Tuning an antibody Fv against a LuxR family regulator

The target is a LuxR family transcriptional regulator from Betaproteobacteria, possibly just one domain of it. All structures and binding effects here are computed predictions, not laboratory measurements.

Target: MSPRREEDYANTGPNRLSTRECDVLKLLAQGMPNKRIAATMNVSIDTVKWHLKNIFGKLDVVDRVDAVDKARRTGIIAH

Starting design: VH: EVKLLESGPGLVQPSQTLSLTCTVSGFPLTKYLLSWVRQPPGKGLEWIAAILNEELLLYNSALKSRLSINRDTSKSQVFLKMNSLQTEDTAIYFCTRQKINKGVTYWGPGTMVTVSS VL: DIQMTQSPPSLSASLGDKVTITCQASQDIGIRLAWYQQKPGKAPRQLIRYASISLLGTPSRFSGSGSGRDFSFSISNVASEDIASYYCLQSSSADTFGAGTKLEIK

Here is the predicted structure of the unmutated complex.
Amino acid sequence: MSPRREEDYANTGPNRLSTRECDVLKLLAQGMPNKRIAATMNVSIDTVKWHLKNIFGKLDVVDRVDAVDKARRTGIIAH
Amino acid sequence: EVKLLESGPGLVQPSQTLSLTCTVSGFPLTKYLLSWVRQPPGKGLEWIAAILNEELLLYNSALKSRLSINRDTSKSQVFLKMNSLQTEDTAIYFCTRQKINKGVTYWGPGTMVTVSS
Amino acid sequence: DIQMTQSPPSLSASLGDKVTITCQASQDIGIRLAWYQQKPGKAPRQLIRYASISLLGTPSRFSGSGSGRDFSFSISNVASEDIASYYCLQSSSADTFGAGTKLEIK
């Protein structure tokens, strides 16, 4: 029996963005640098970096532009 | 073909700074999370740092105050510096490549660093 | 940081046995867990990612399962080439390896 394929888990429940990750992504879409995101959310810059790492992993992207583009295509962020 | 190759000093003294270089080929450095993992002799694996870009540098919290990771994309190199070396920093240091959140898939052969007087 | 508790620290098995290694995460990591094999003197090799997805080249006798906090890795029909240390790795935040399991053939 073949193991389940990796794409079976893409964009599914265990790989959905958390509420905090969605909040970070919305601020990222406004062009905020990590330091301002941290200040706006009242968290450390390290916390923002770990959220970004997970966002990029869950969206299967490696930069901010692609993350924002994918968030718009998936409806996390309007237009 | 994906290749990662570590280079380092071999033997260093306590209190000195470790400088490691990972030279990569066969893939664009900017498309992957590059990381360092170490393994003390006879012991387990410890992730220590990663870099995706200059805004996303990630460090093991227990080691962060002593670590610096950076890269030179034009030379296809990733660098690790670790200050204030002690004997417990003796380990094989591996350069690694991963897709984010999927774990390390490619490993270099590792370079042994011995911290001793 | 997320802690990974891997059990057992060592195993002794006969050829043909089925063995099971477990990892427990200190918090929910979804399916962001991988399993590695490391033979003496070599770099580790990823066998399984996303808890249960085998990489190309992973023998079918290796399998993984679990989600959330509790994960298992099994080797059916243990062979002499399976002598190695095995590690889980979570990658939901700062990567964390389990302490490892040494497998020996008696």

Numbering runs sequentially along each chain rather than by an antibody scheme. Binder residues are marked VH or VL, and unmarked residues are the target's.

The starting Fv lays CDR-H2 across Lys49, Trp50, Lys53, Phe56 and Val62. CDR-H3 reaches Gly57, CDR-L3 hydrogen-bonds to Lys53 and Asn54, and the other VL loops meet the target's N-terminal stretch. Each step is compared with the incumbent, the best design so far.

1. VH Leu52 rests on Phe56 and Val62, and VL Ser54 grazes Pro3. What follows from VH Leu52Met with VL Ser54Val? The pair is predicted to bind worse. The methionine keeps both partners, but the valine sits clear of the target and VH Glu55 loses a backbone hydrogen bond to Asn34. Either change could be responsible.

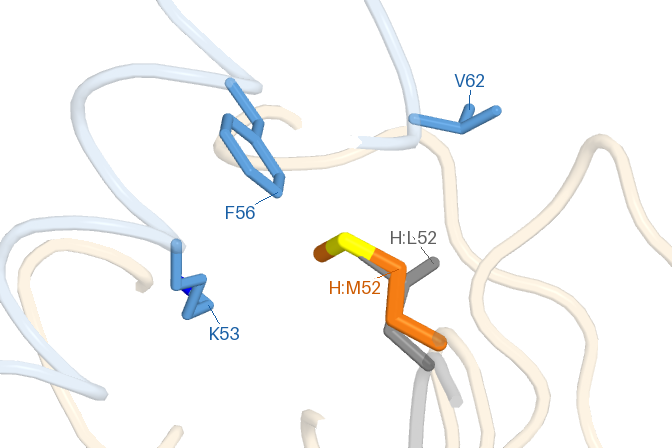
VH Leu52Met beside Lys53, Phe56 and Val62, with the old side chain gray, the new one orange and target residues blue. Here and below, any dashes link polar atoms that lie close in one sampled model; a bond that most other predictions lack is treated as absent in the text.

2. How do VH Leu58Met and VL Ile53Thr fare, when the leucine lies against Lys49, Trp50 and Lys53 and the isoleucine against Arg4 and Tyr9? They are predicted to diminish binding. The methionine lets go of Lys49, the threonine leaves the target, and nearby VL contacts with Pro14 and Asn15 disappear. Lost packing on either chain may explain it.

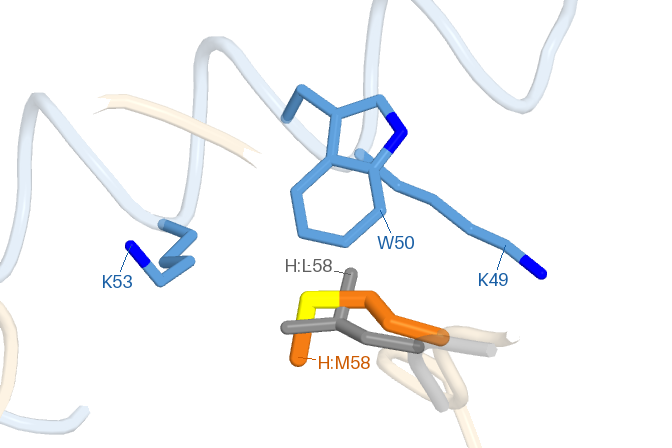
VH Leu58Met with Lys49, Trp50 and Lys53.

3. VL Ser91 makes a backbone hydrogen bond to Lys53. Does VL Ser91Asp matter? It is predicted to boost binding and enters the incumbent. The bond remains, and VH Asn53 gains one to the Val62 backbone, though VH Glu55 and VH Asn101 lose polar contacts. No salt bridge to the aspartate appears, but its charge may ease the repulsion between Lys53 and VL Arg32, which now lie close together.

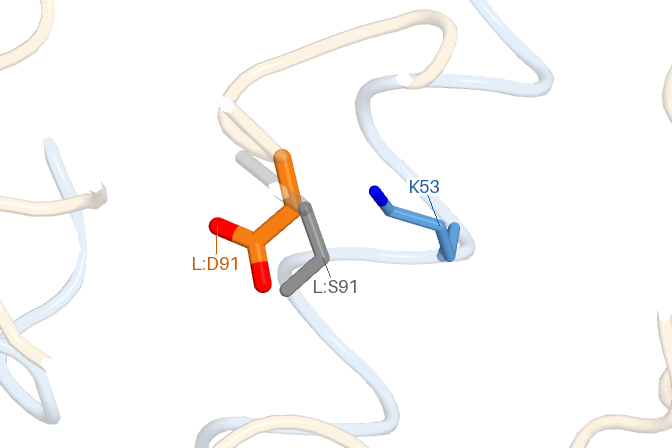
VL Ser91Asp next to Lys53.

4. VH Leu56 nestles among Lys49, Leu52, Lys53 and Phe56, while VL Leu55 has no lasting target contact. What about VH Leu56Asp with VL Leu55Lys? This design is predicted to bind far more weakly and is set aside. The aspartate only skims Asn34, Leu52 and Phe56, and the lysine stays away. Probably a short, charged side chain cannot replace leucine on this largely nonpolar patch.

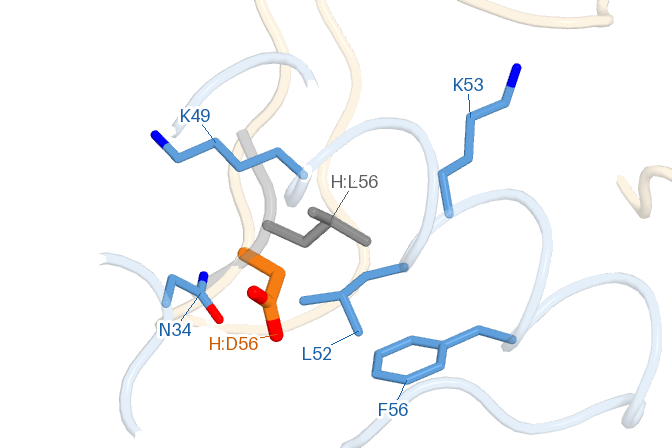
VH Leu56Asp amid Asn34, Lys49, Leu52, Lys53 and Phe56.

5. What do VH Glu55Thr and VH Lys102Arg do, given that the glutamate now just brushes Asn34 and Arg64, and the lysine Glu6? Predicted binding hardly moves, so the incumbent stays. The threonine still brushes Asn34, while the arginine forms a salt bridge with Asp60 and a hydrogen bond to the Gly57 backbone. Such bonds may gain little over contact with water, or the changes may cancel.

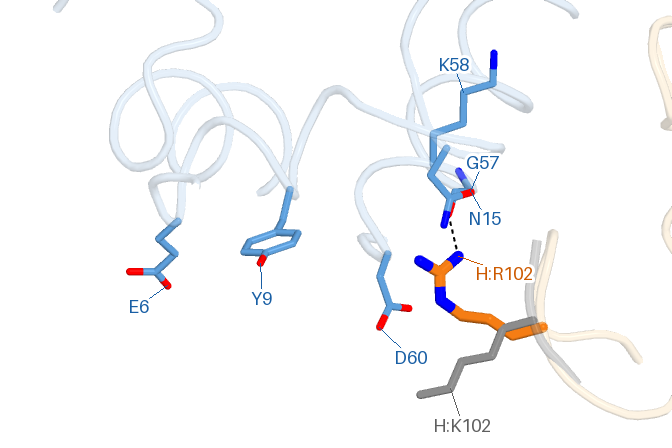
VH Lys102Arg with target residues including Glu6, Gly57 and Asp60.

6. VH Lys31 lightly touches Val62. Does VH Lys31Arg shift the balance? The change is computed to be about neutral. Arginine keeps the charge and makes only glancing contact with Asp60 and Val62, which suggests a peripheral position.

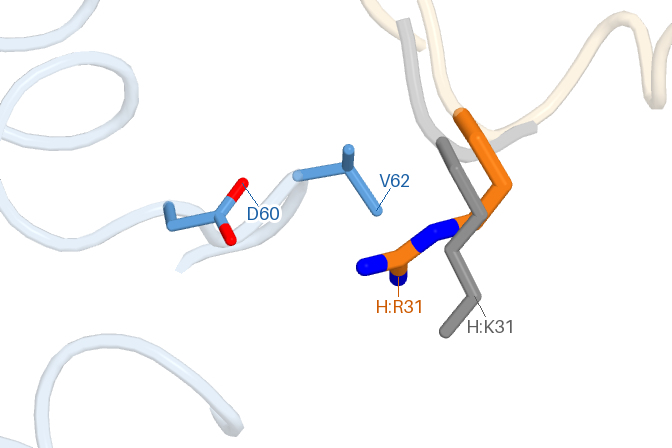
VH Lys31Arg near Asp60 and Val62.

7. With VH Leu52 on Phe56 and Val62, and VH Asn53 bonded to the Val62 backbone, what comes of VH Leu52Phe plus VH Asn53Gly? Binding is predicted to stay much the same, and neither is kept. The ring holds the leucine's partners, while glycine gives up the hydrogen bond. That bond may be dispensable, or the larger ring may compensate.

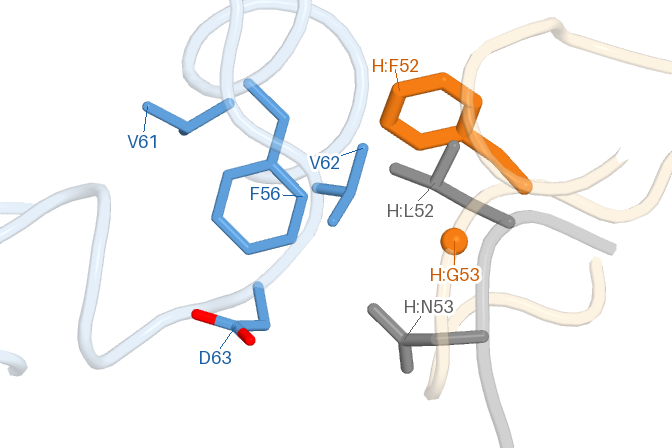
VH Leu52Phe and VH Asn53Gly alongside Phe56, Val61, Val62 and Asp63.

8. VH Leu56 sits on the patch around Phe56, and VL Asp91 has its backbone bond to Lys53. How does VH Leu56Asp fare alongside VL Asp91Arg? The pair is predicted to destabilize the complex severely. No reliable binding arrangement emerges, so contacts cannot be read. The result echoes step 4, and added positive charge near Lys53 may compound it.

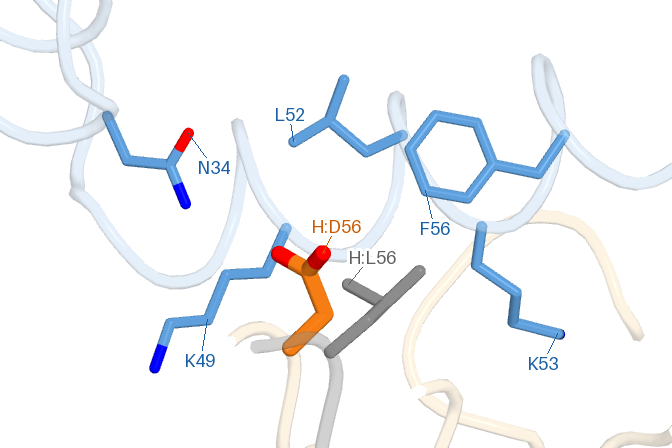
VH Leu56Asp with Asn34, Lys49, Leu52, Lys53 and Phe56.

9. What if VH Leu56Ala alters that same leucine while VH Leu33Gln replaces one that grazes Lys53? This is computed to be highly unfavorable, and again the Fv cannot be placed with confidence. Alanine adds no charge, so lost nonpolar bulk at VH position 56 is the likely thread through steps 4, 8 and 9, though each has a second change.

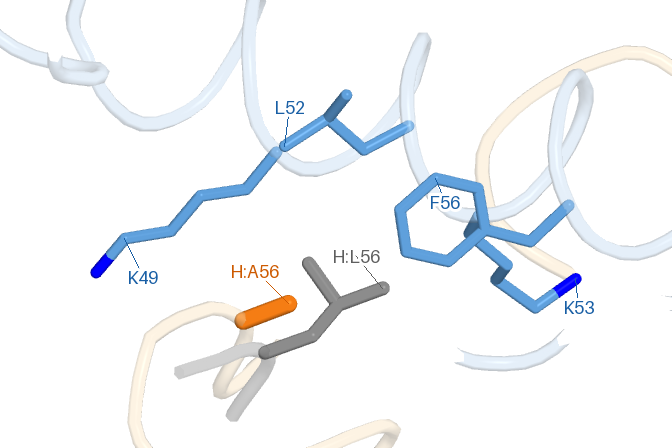
VH Leu56Ala facing Lys49, Leu52, Lys53 and Phe56.

10. In CDR-H3, VH Asn101 leans on Gly57 and VH Lys102 skims Glu6. Where do VH Asn101Arg and VH Lys102Thr lead? The design is predicted to bind more tightly, and both join the incumbent. The arginine stretches over Gly57 and Asp60 and hydrogen-bonds to the Lys58 backbone, while the threonine stays off the target. A long, positive side chain plausibly suits this helix end and its acidic loop, although the two changes are not tested apart.

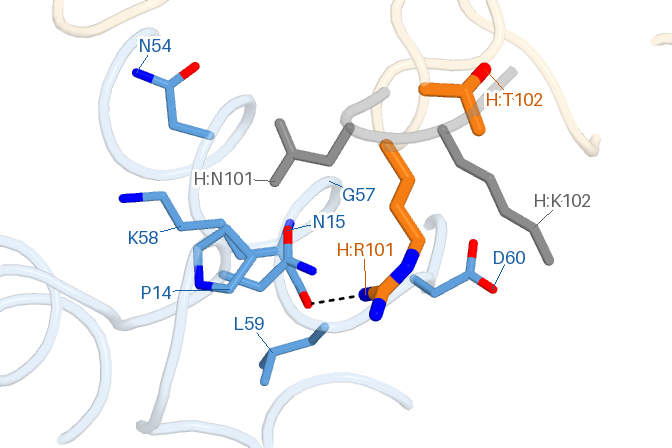
VH Asn101Arg and VH Lys102Thr with target residues including Gly57, Lys58 and Asp60.

11. VH Leu58 spans Lys49, Trp50 and Lys53, and VL Ala94 also meets Trp50. What is the effect of VH Leu58Glu with VL Ala94Met? They are predicted to diminish binding sharply. The glutamate forms a salt bridge with Lys53, but neither new residue lies against Trp50. VH Trp47 loses Trp50 too, and VH Lys64 parts from Asp46. The new ion pair apparently cannot repay the lost packing.

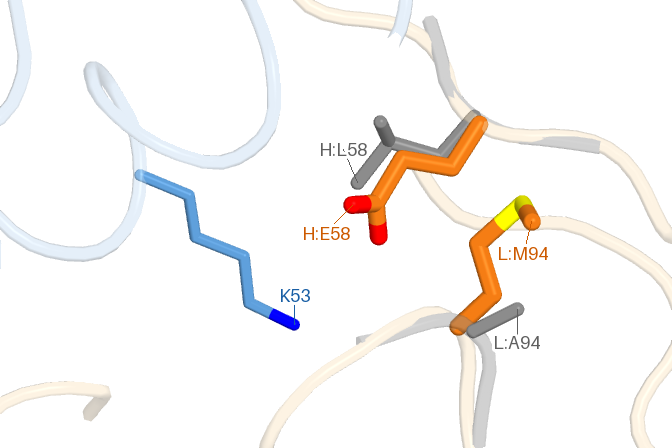
VH Leu58Glu and VL Ala94Met with Lys53, the old binder superimposed on the new pose.

12. How does the complex respond to VL Asp95Pro, at a residue in faint contact with Trp50 and Lys53? Predicted binding is essentially unchanged, and the aspartate stays. Proline settles against Trp50, but the contacts do not explain why this brings no gain.

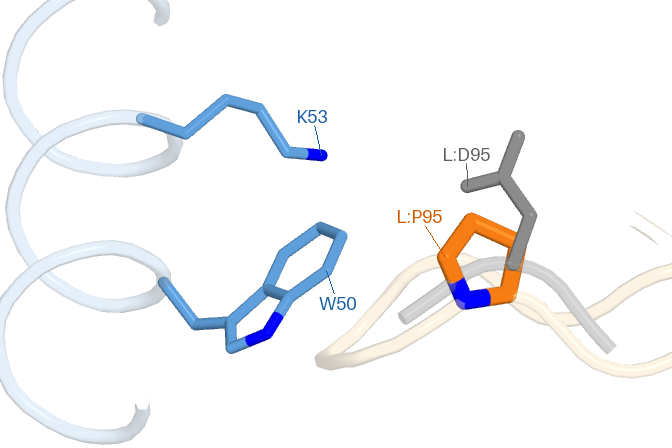
VL Asp95Pro beside Trp50 and Lys53.

13. VH Leu58 still covers Lys49, Trp50 and Lys53. What does VH Leu58Phe do alone? It is predicted to bind about as well and is not adopted here. The ring keeps the same partners. VH Ile100 gains Phe56 as VH Leu52 loses it, and VH Leu56 loses Lys53, so packing seems redistributed rather than increased.

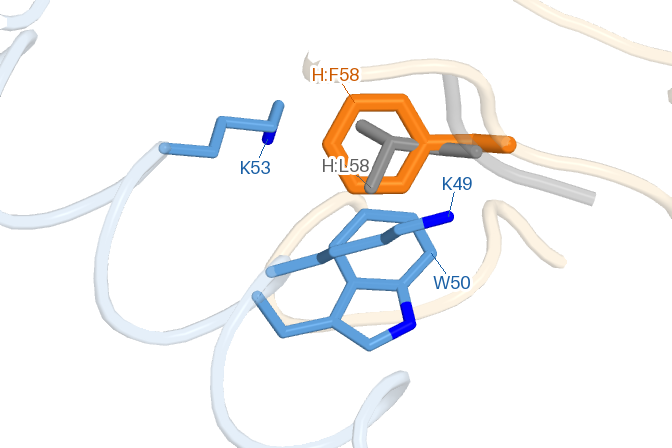
VH Leu58Phe against Lys49, Trp50 and Lys53.

14. What of VH Thr30Lys and VL Ser93Lys, where the old residues just reach Val62 and Trp50, respectively? No real difference is predicted, and the incumbent stands. Both lysines remain in loose contact, with the VL one also brushing Lys53. Their charges can probably stay in water.

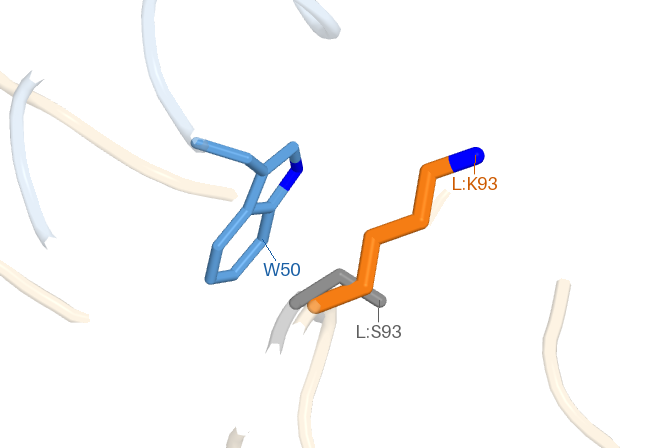
VL Ser93Lys near Trp50.

15. VH Lys99 forms a salt bridge with Asp60, and VH Arg101 lies over Gly57 and Asp60 while bonding to the Lys58 backbone. How do VH Lys99Val and VH Arg101Asp play out? The result is predicted to bind far worse. The Fv shifts, the valine loses the target, and the aspartate keeps Gly57 but faces the like charge of Asp60. This suggests that CDR-H3 needs positive charge here, without showing which position matters more.

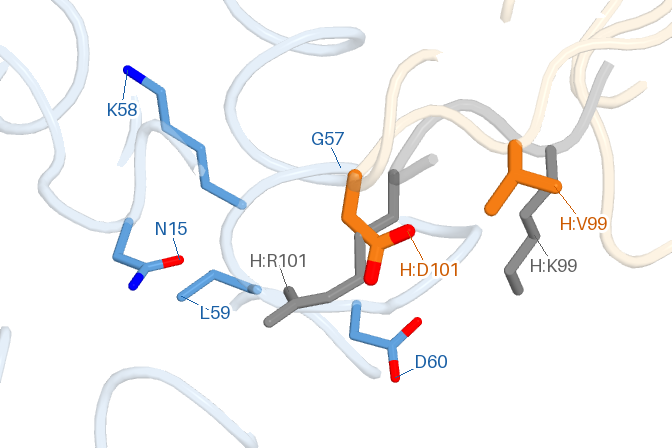
VH Arg101Asp and VH Lys99Val with Asn15, Gly57, Lys58, Leu59 and Asp60.

16. VH Leu58 lies across Lys49, Trp50 and Lys53, and VL Ser92 has a backbone bond to Asn54. What happens when VH Leu58Glu accompanies VL Ser92Asn? The pair is computed to be strongly unfavorable. The asparagine preserves the bond, and the glutamate pairs with Lys53 and touches Trp50. Yet it gives up Lys49, and VH Trp47, VH Leu52 and VH Leu56 all lose packing. Shared with step 11, the glutamate is the likelier cause.

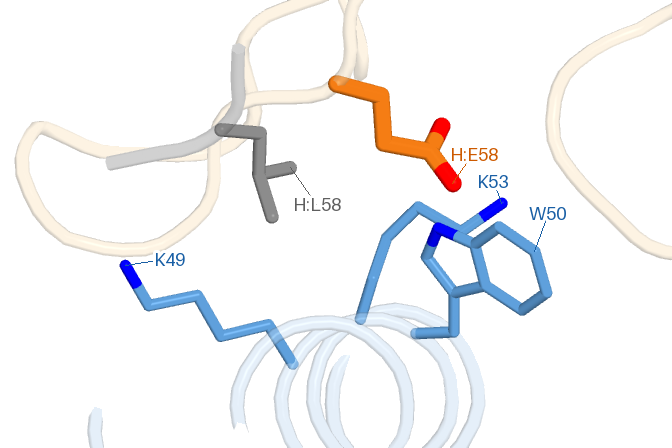
VH Leu58Glu with Lys49, Trp50 and Lys53.

17. What does VH Leu58Phe do together with VH Ile100Leu, when the leucine covers Lys49, Trp50 and Lys53 and the isoleucine rests on Lys53 and Gly57? The combination is predicted to stabilize the complex and becomes the incumbent. Both new residues keep their predecessors' partners, while VH Leu56 releases Lys53. Since the phenylalanine alone is neutral in step 13, the gain seems to need the new leucine, by itself or with the ring. A better shape fit is possible, but the contacts do not show why.

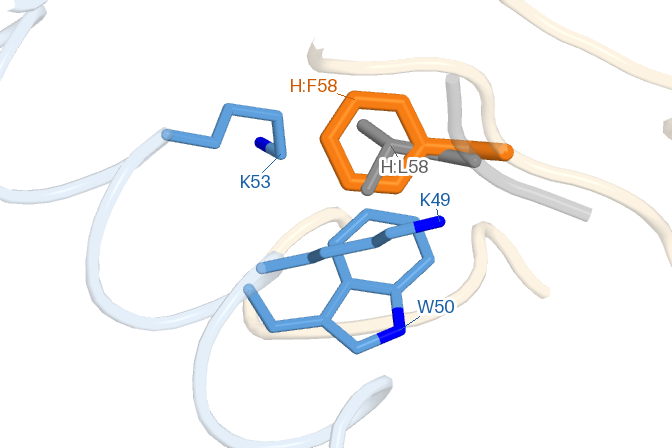
VH Leu58Phe over Lys49, Trp50 and Lys53.

That design is the best overall. It carries VL Ser91Asp and VH Leu58Phe, Ile100Leu, Asn101Arg and Lys102Thr, and is predicted to bind far better than the start, with a confidently modelled interface.

Final design: VH: EVKLLESGPGLVQPSQTLSLTCTVSGFPLTKYLLSWVRQPPGKGLEWIAAILNEELLFYNSALKSRLSINRDTSKSQVFLKMNSLQTEDTAIYFCTRQKLRTGVTYWGPGTMVTVSS VL: DIQMTQSPPSLSASLGDKVTITCQASQDIGIRLAWYQQKPGKAPRQLIRYASISLLGTPSRFSGSGSGRDFSFSISNVASEDIASYYCLQDSSADTFGAGTKLEIK

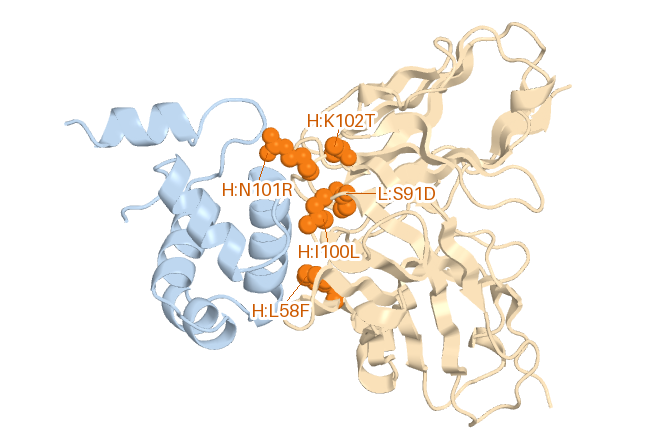
The whole final complex, with the target pale blue, the binder pale orange and side chains that differ from the start as orange spheres.

So what does this target want? The predictions favor a nonpolar core over the helix running through Lys49, Trp50, Lys53 and Phe56. That means leucine at VH 56, phenylalanine or leucine at VH 58, and a sizeable hydrophobic residue at VH 52 against Val62. The best design pairs VH Phe58 with VH Leu100 and surrounds Trp50 with VH Trp47 and VL Ala94. Around this core, the predictions favor VH Lys99 and VH Arg101 toward Asp60, and VL Asp91 near Lys53, with the CDR-L3 backbone bonds intact.

They disfavor shrinking VH 56, putting acids at VH 56 or 58, and reversing the charge facing Asp60, although all of these are seen only in paired changes. The target's lysines may look like invitations for salt bridges, but Lys49 and Lys53 also offer long carbon chains, and the modelled complexes do better when CDR-H2 packs against them.